The starting design is a 63-residue minibinder, two helices joined by a loop, and both helices lie against its target, a PilT protein domain protein from Pseudomonadota. Every structure described here is a computed model, and every binding outcome is a prediction drawn from those models, not a measurement.

Target sequence: MERMMRLLLDTCIVYDWLMGRIEPLWLIEKIQQEGAFVSAVSIWEMAIKNGLGKLPLPTPAFAEEIQAQGFQWLNMTPFHAQAIQQLAPHHKDPFDRLLIAQALCESLRIVTYDKTFQIYTEDVLFIEK

Starting binder: NEEEKKIIREIARVIIIEAQKILRIIGELYNSGIVDEESELYKELMREHRELMREARELLKQL

Predicted starting complex, target first:
Amino acid sequence: MERMMRLLLDTCIVYDWLMGRIEPLWLIEKIQQEGAFVSAVSIWEMAIKNGLGKLPLPTPAFAEEIQAQGFQWLNMTPFHAQAIQQLAPHHKDPFDRLLIAQALCESLRIVTYDKTFQIYTEDVLFIEK
Amino acid sequence: NEEEKKIIREIARVIIIEAQKILRIIGELYNSGIVDEESELYKELMREHRELMREARELLKQL
């Protein structure tokens, strides 16, 4: 049996997926073959930014579109929330900190454009933008 | 069946490229105010995008 670590998509990756802006085809192929988690935290972040006029979305029903594409939801638990206390204060964005905590708790590899996630975990699939 | 696998991957890539283009078109039309989620054109494009991505996924699972 091949051992495979499941993927968790960072918010910017989820956004680019919805907008058709994922540039490397190999990433799309990997996600289609292996599946990936999308956290409710990313949906919350995108909804806030859209409400502030900072993030155009292709539909107000974007969570429904993500679900229709077969992504798995990652629920937030009290233990995910508590785990942010273990993170050194290098990164201040509360959404990113929670995603990192979730990935550590659930042994997931984070797909991201942001190298600073590597400060917290080895399990990062870094995507050059 | 190595040659067959190469052909399947090439087909999936073509489908993915087309699906990506459809998403970009949807985004432009929606954010320009030309369509909304009730427009028949919007619904048709979203459905076509989903169908293409499903087809690509089914092909890639054969590898």

The binder's first helix runs from target Glu29, which forms salt bridges with binder Arg9 and Arg13, past target Leu25 and Ile28 to a loop around Gly20. Binder Tyr30 rests on a second target loop, along Leu57 to Pro60. The second helix returns across target Glu65, Gln69 and Trp17 to reach Gln32 and Gln33. Each variant is built on the best design so far, called the template, and compared with it. Mutations are always in the binder.

Mutating leucine 23 to glutamine gives a predicted gain. In the first helix, leucine simply lies against target Gly20. Glutamine keeps that contact, reaches target Leu18 and Met19, and hydrogen bonds to the backbone of Trp17 and Leu18. Its amide probably satisfies backbone groups that a hydrocarbon side chain can only cover. This variant becomes the template.

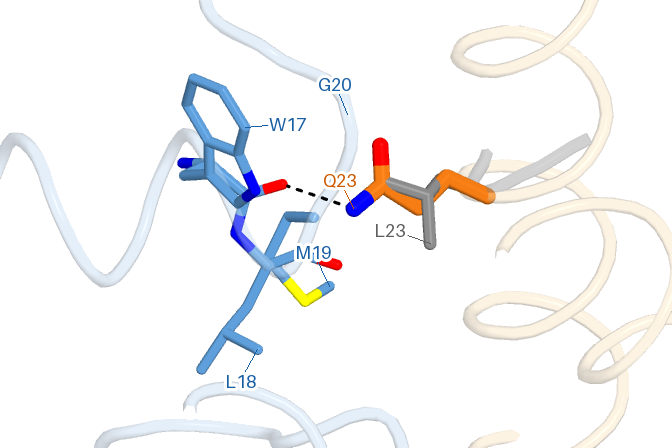
Leucine 23 to glutamine beside target Trp17, Leu18, Met19 and Gly20, with the old side chain gray, the new one orange and target residues blue. Each close-up shows one of several predicted models, with close polar atoms joined by dashes; a bond that most other predictions lack is treated as absent in the text.

Changing glycine 27 to phenylalanine and asparagine 31 to tryptophan leaves the prediction about level. Both rings, late in the first helix, meet target Met19 and Pro58, and the tryptophan also covers Pro56 and Leu57. However, the asparagine's hydrogen bond to the target Leu57 backbone goes, as do those from binder Gln20 to target Gly20 and Ile22. New packing may merely offset lost bonds. The template is unchanged.

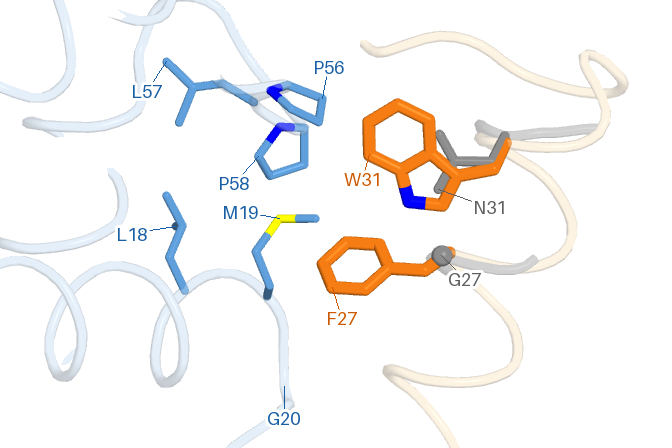
Glycine 27 to phenylalanine and asparagine 31 to tryptophan near target Met19 and Pro56 to Pro58, with the old binder laid onto the new pose.

With tyrosine 42 to histidine and methionine 53 to tryptophan, both in the second helix, the variant comes out ahead in the prediction. Histidine retains the hydrogen bond to the target Pro58 backbone but loses one to Thr59. Where methionine touched target Trp17 and Gln32, tryptophan spans Trp17, Ile28 and Gln69. Its broad ring plausibly fills this partly hydrophobic patch better, although the pair shares the credit. Both mutations carry forward.

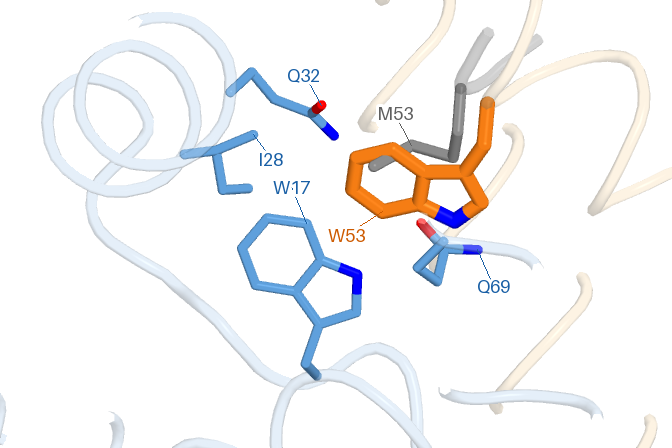
Methionine 53 to tryptophan among target Trp17, Ile28, Gln32 and Gln69.

Glutamate 37 to alanine makes no appreciable predicted difference. Either residue, sitting in the binder's loop, rests against target Pro60, which suggests that this contact needs neither a long side chain nor a charge. The template keeps glutamate.

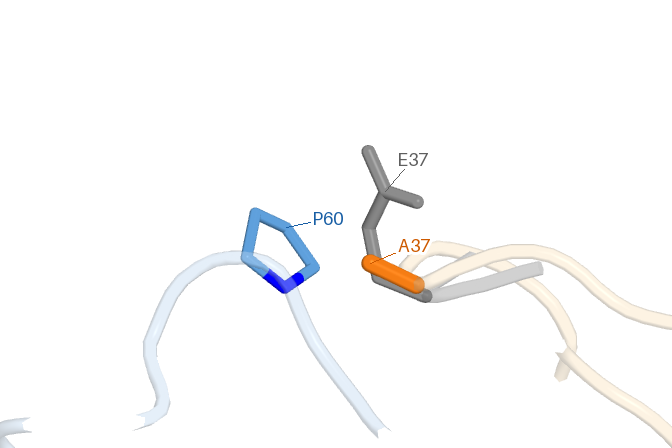
Glutamate 37 to alanine next to target Pro60.

Combining glycine 27 to leucine with methionine 46 to lysine brings a large predicted loss. Glycine only grazed target Met19, whereas leucine contacts it along with Pro56 to Pro58. Lysine, in the second helix, stays against target Glu65 but gives up methionine's contact with Thr59. Binder Gln23 also loses its hydrogen bond to the target Trp17 backbone. Disturbed neighbors or the new charge could outweigh the added packing, and neither mutation is kept.

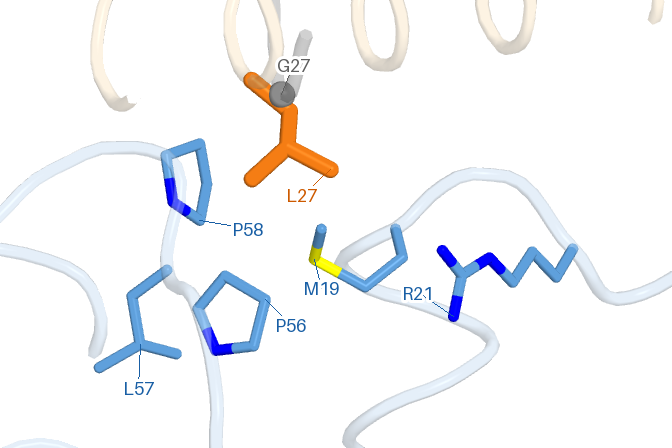
Glycine 27 to leucine with target Met19, Arg21, Pro56, Leu57 and Pro58.

A variant carrying isoleucine 16 to valine and glutamine 20 to tyrosine is predicted to bind far worse. In the first helix, the shorter valine leaves target Ile28 for Gln32. Tyrosine drops glutamine's backbone hydrogen bond to target Arg21 but adds others to Asp16 and Trp17, with extensive packing. Meanwhile binder Arg9 loses its salt bridge to target Glu29. Accommodating the ring may shift the helix unfavorably, so new contacts alone are a poor guide. The template stands.

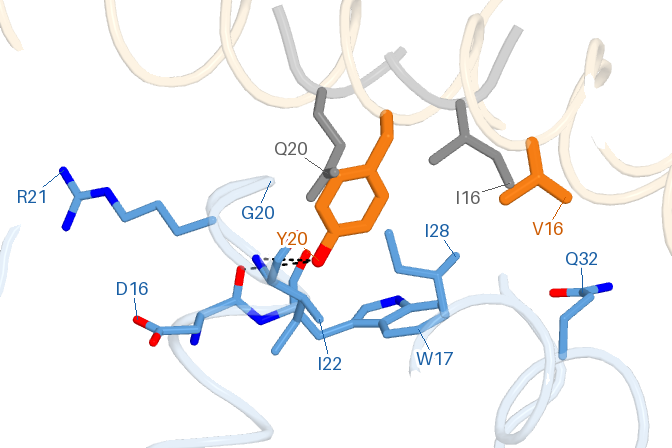
Isoleucine 16 to valine and glutamine 20 to tyrosine near target Asp16, Trp17, Gly20 to Ile22, Ile28 and Gln32.

Arginine 9 to glycine, paired with asparagine 31 to leucine, comes out roughly even in the prediction. Glycine abandons the salt bridge to target Glu29, and leucine touches target Pro56 without asparagine's bond to the Leu57 backbone. Neither polar interaction appears essential, though opposing effects could be cancelling. The pair is set aside.

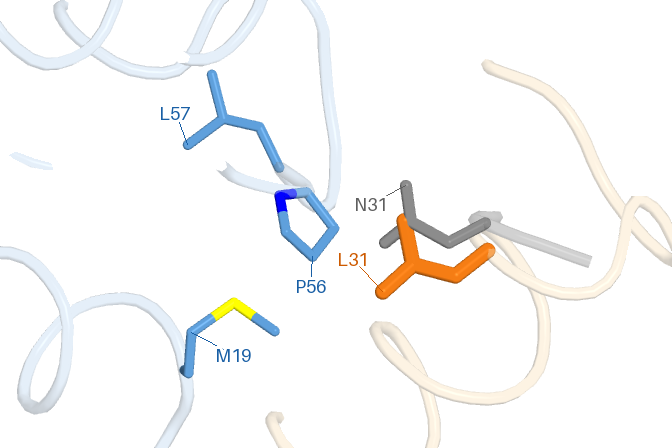
Asparagine 31 to leucine beside target Met19, Pro56 and Leu57.

Mutating arginine 24 to proline and glutamate 37 to isoleucine puts the variant far behind in the prediction. Arginine hydrogen bonded to the target Gly20 backbone, while proline only brushes Met19. Proline also lacks the backbone NH that a helix relies on, so it may distort the first helix, and binder Gln20, Ile26 and Asn31 all lose contacts. Isoleucine preserves the loop's contact with target Pro60, making it the less likely culprit. The template stays as it is.

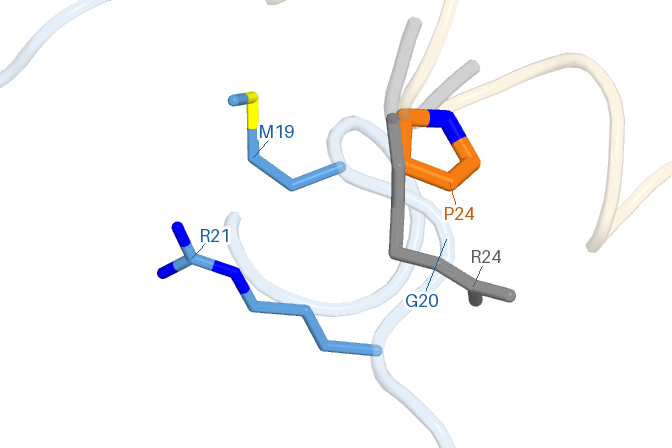
Arginine 24 to proline near target Met19, Gly20 and Arg21.

Asparagine 31 to isoleucine together with arginine 57 to lysine yields a predicted gain. Isoleucine stays on target Pro56 without the backbone bond to Leu57, and lysine lies against target Gln32 as arginine did. Further along the second helix, binder Leu60 gains a backbone hydrogen bond to target Gln33. These modest changes do not clearly explain the result. Both mutations enter the template.

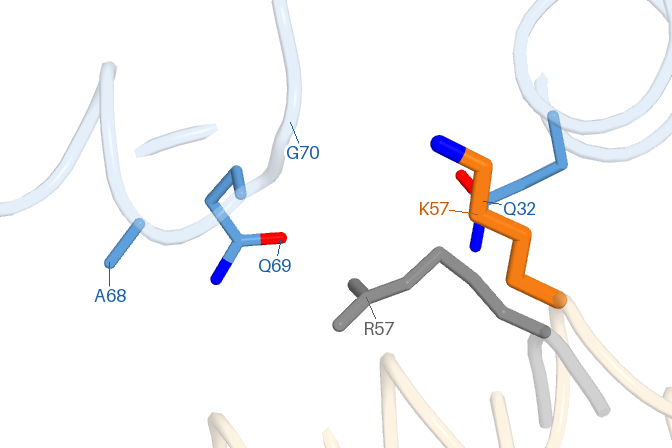
Arginine 57 to lysine with target Gln32, Ala68, Gln69 and Gly70.

Changing isoleucine 31 to asparagine and tryptophan 53 to methionine restores two starting residues, and the variant is predicted to bind worse. Asparagine recovers its bond to the target Leu57 backbone. Methionine still meets target Trp17 but loses the ring's packing against Ile28, Gln32 and Gln69. This fits a preference for a broad side chain at position 53, without isolating it. Neither reversal is adopted.

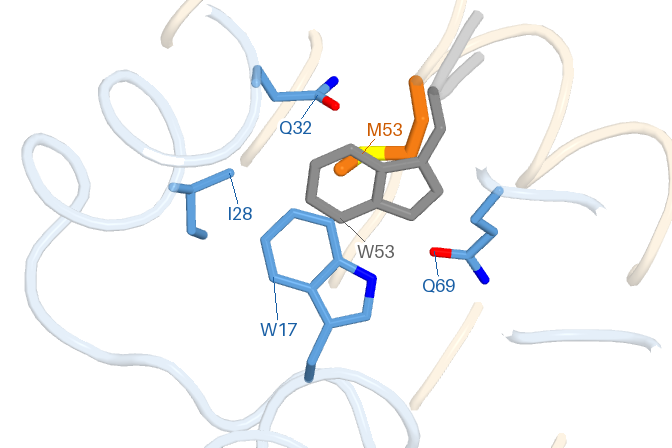
Tryptophan 53 to methionine among target Trp17, Ile28, Gln32 and Gln69.

For valine 35 to threonine with tryptophan 53 to leucine, the predicted loss is large. Loop position 35 has no lasting contact with the target in either form. Leucine reaches target Trp17 and Gln69 but, like methionine, misses Ile28. Poorer filling of this patch is a reasonable inference, though an effect of threonine on the binder's loop cannot be excluded. The template retains valine and tryptophan.

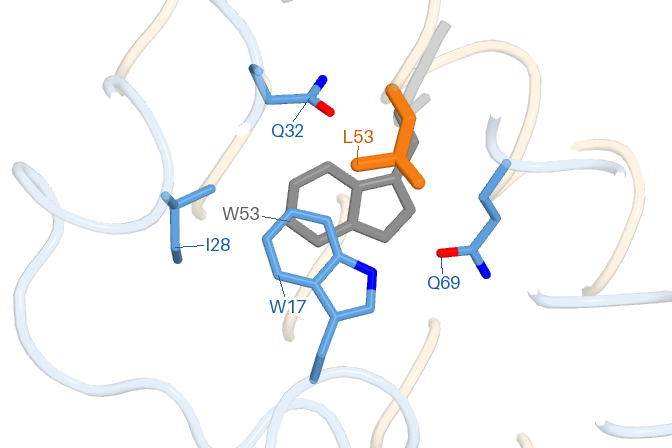
Tryptophan 53 to leucine among target Trp17, Ile28, Gln32 and Gln69.

The variant with arginine 24 to isoleucine and arginine 50 to lysine comes out far behind in the prediction. In the template, binder Arg24 bonds to the target Gly20 backbone, while Arg50, in the second helix, lies against target Ala68 and forms a salt bridge with Glu65. The variant cannot be placed reliably on the target, so its contacts are unknown. It may weaken an anchor on each helix, and it is not kept.

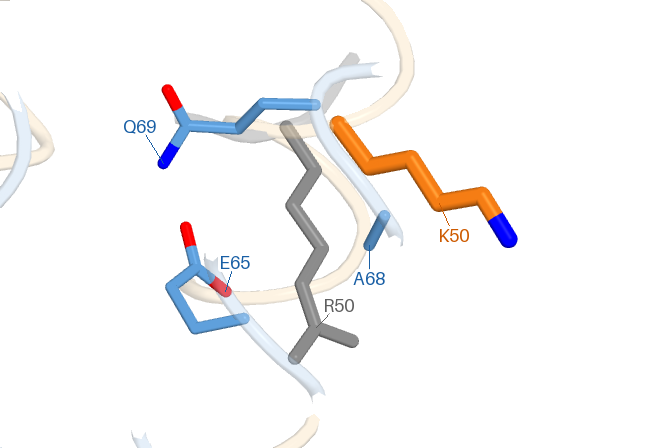
Arginine 50 to lysine with target Glu65, Ala68 and Gln69.

With glycine 27 to alanine and histidine 49 to alanine, the design is predicted to bind better. The new methyl group at position 27 settles against target Met19, which glycine hardly reached. Position 49 gives up a hydrogen bond to target Glu65, while binder Gln20 gains packing against target Ile22 and Ile28. Alanine favors a helix more than glycine does and may add contact with little crowding, though either mutation could contribute. This becomes the template.

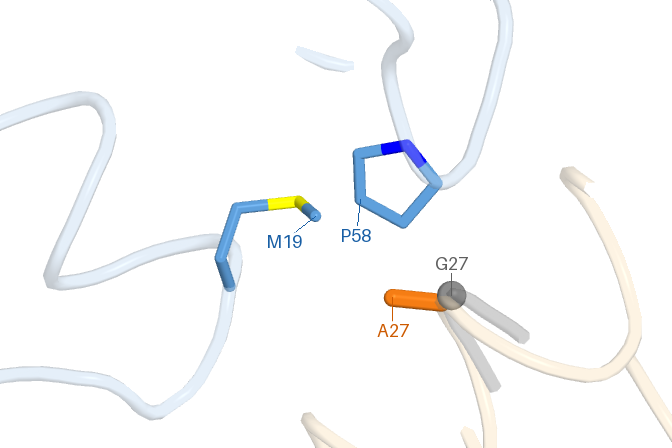
Glycine 27 to alanine near target Met19 and Pro58.

Isoleucine 26 to phenylalanine plus histidine 42 to glutamate gives a predicted loss. Phenylalanine makes fuller contact with target Pro58 than isoleucine did, but glutamate loses histidine's hydrogen bond to that residue's backbone. A proline's backbone carbonyl needs a donor, which histidine and tyrosine can supply and a charged glutamate cannot. That may outweigh the extra packing. Both mutations are dropped.

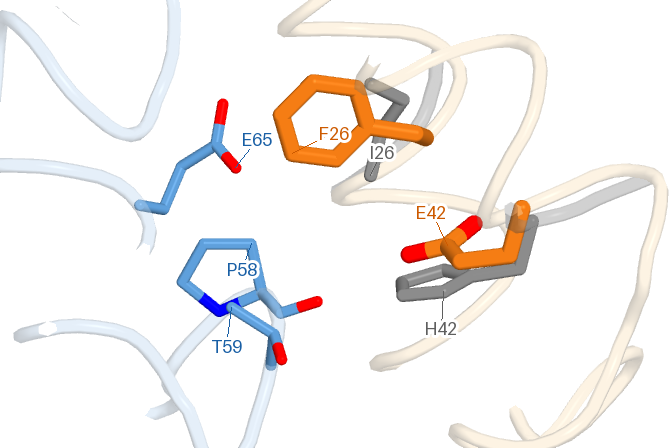
Isoleucine 26 to phenylalanine and histidine 42 to glutamate beside target Pro58, Thr59 and Glu65.

Mutating arginine 24 to leucine and leucine 60 to asparagine leaves the variant behind in the prediction. The new leucine touches target Gly20 and Arg21, but its side chain cannot reproduce arginine's hydrogen bond. Near the end of the second helix, asparagine bonds to target Gln32 while surrendering contacts with Glu29 and Gln33. Binder Trp53 also loses a hydrogen bond to target Gln69. Either site could be responsible, and the template is retained.

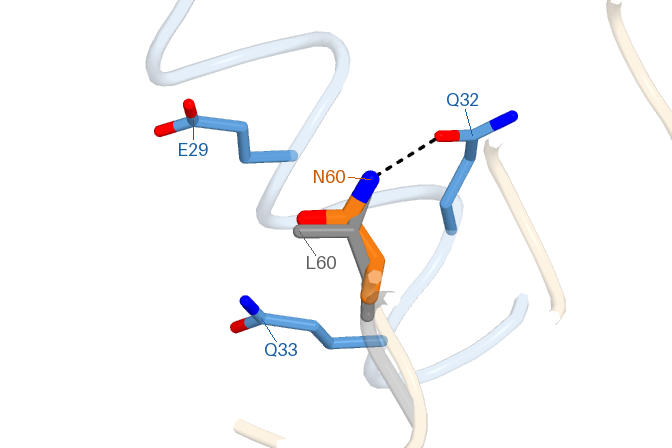
Leucine 60 to asparagine with target Glu29, Gln32 and Gln33.

The prediction hardly moves for isoleucine 17 to lysine with isoleucine 26 to threonine. Lysine maintains the contact with target Leu25, presumably through the hydrocarbon part of its side chain, and threonine loses only a glancing touch on target Pro58. These first-helix positions seem tolerant, but neither mutation carries forward.

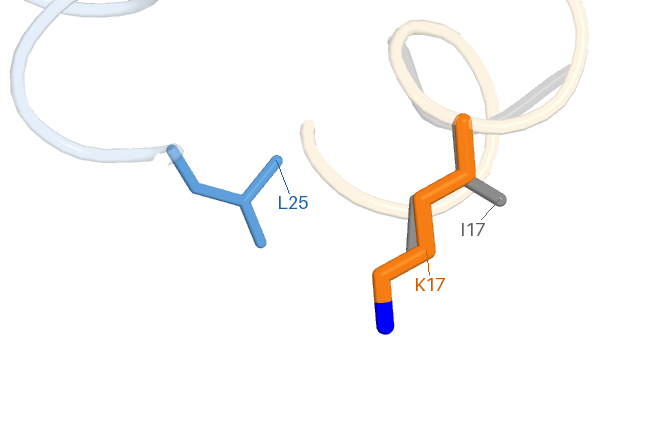
Isoleucine 17 to lysine next to target Leu25.

Lysine 5 to arginine and isoleucine 25 to arginine together leave predicted binding about the same. Neither first-helix position makes a persistent contact with the target before or after, which is consistent with the absence of an effect. The template is unchanged.

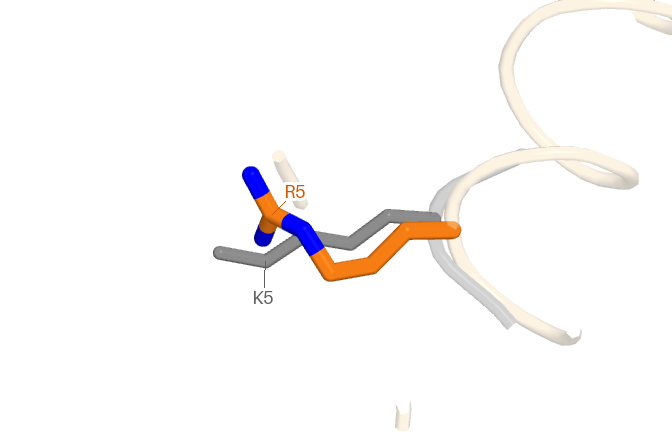
Lysine 5 to arginine, with no target residue close enough to be drawn.

The resulting template is the best design overall, with a confidently modeled interface and a large predicted gain over the start. It carries leucine 23 to glutamine, glycine 27 to alanine, asparagine 31 to isoleucine, tyrosine 42 to histidine, histidine 49 to alanine, methionine 53 to tryptophan and arginine 57 to lysine.

Final binder: NEEEKKIIREIARVIIIEAQKIQRIIAELYISGIVDEESELHKELMREARELWREAKELLKQL

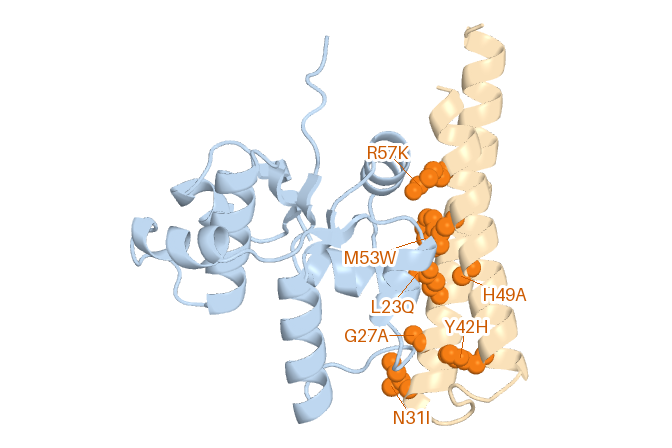
The whole final complex, with the target pale blue, the binder pale orange and side chains that differ from the start as orange spheres.

Against this target, the predictions favor side chains that hydrogen bond to exposed backbone. Binder Gln20, Gln23 and Arg24 serve the target stretch from Trp17 to Ile22, and a donor such as histidine at binder position 42 serves target Pro58. Only the benefit of Gln23 is isolated by a single mutation; the other preferences are inferred from pairs.

For packing, the predictions favor tryptophan at binder position 53, spanning target Trp17, Ile28 and Gln69, with alanine at 27 and isoleucine at 31 facing target Met19 and Pro56. The favored design also keeps binder Ile16 on target Ile28, Arg50 paired with target Glu65, and Leu60 beside target Gln32 and Gln33. Binder Met46 covers target Thr59 and Glu65, and Tyr30, never varied, lies along target Pro58 to Pro60. Binder positions 5, 9, 17 and 25 accept the substitutions tried, as 37 accepts alanine.

The predictions argue against replacing binder Arg24 with proline or a hydrophobic residue, shrinking Trp53, or putting an acid at position 42. Extra bulk at binder positions 20 and 27 also deserves caution, since the variants that add it gain packing, lose existing hydrogen bonds to the target backbone and show no predicted gain.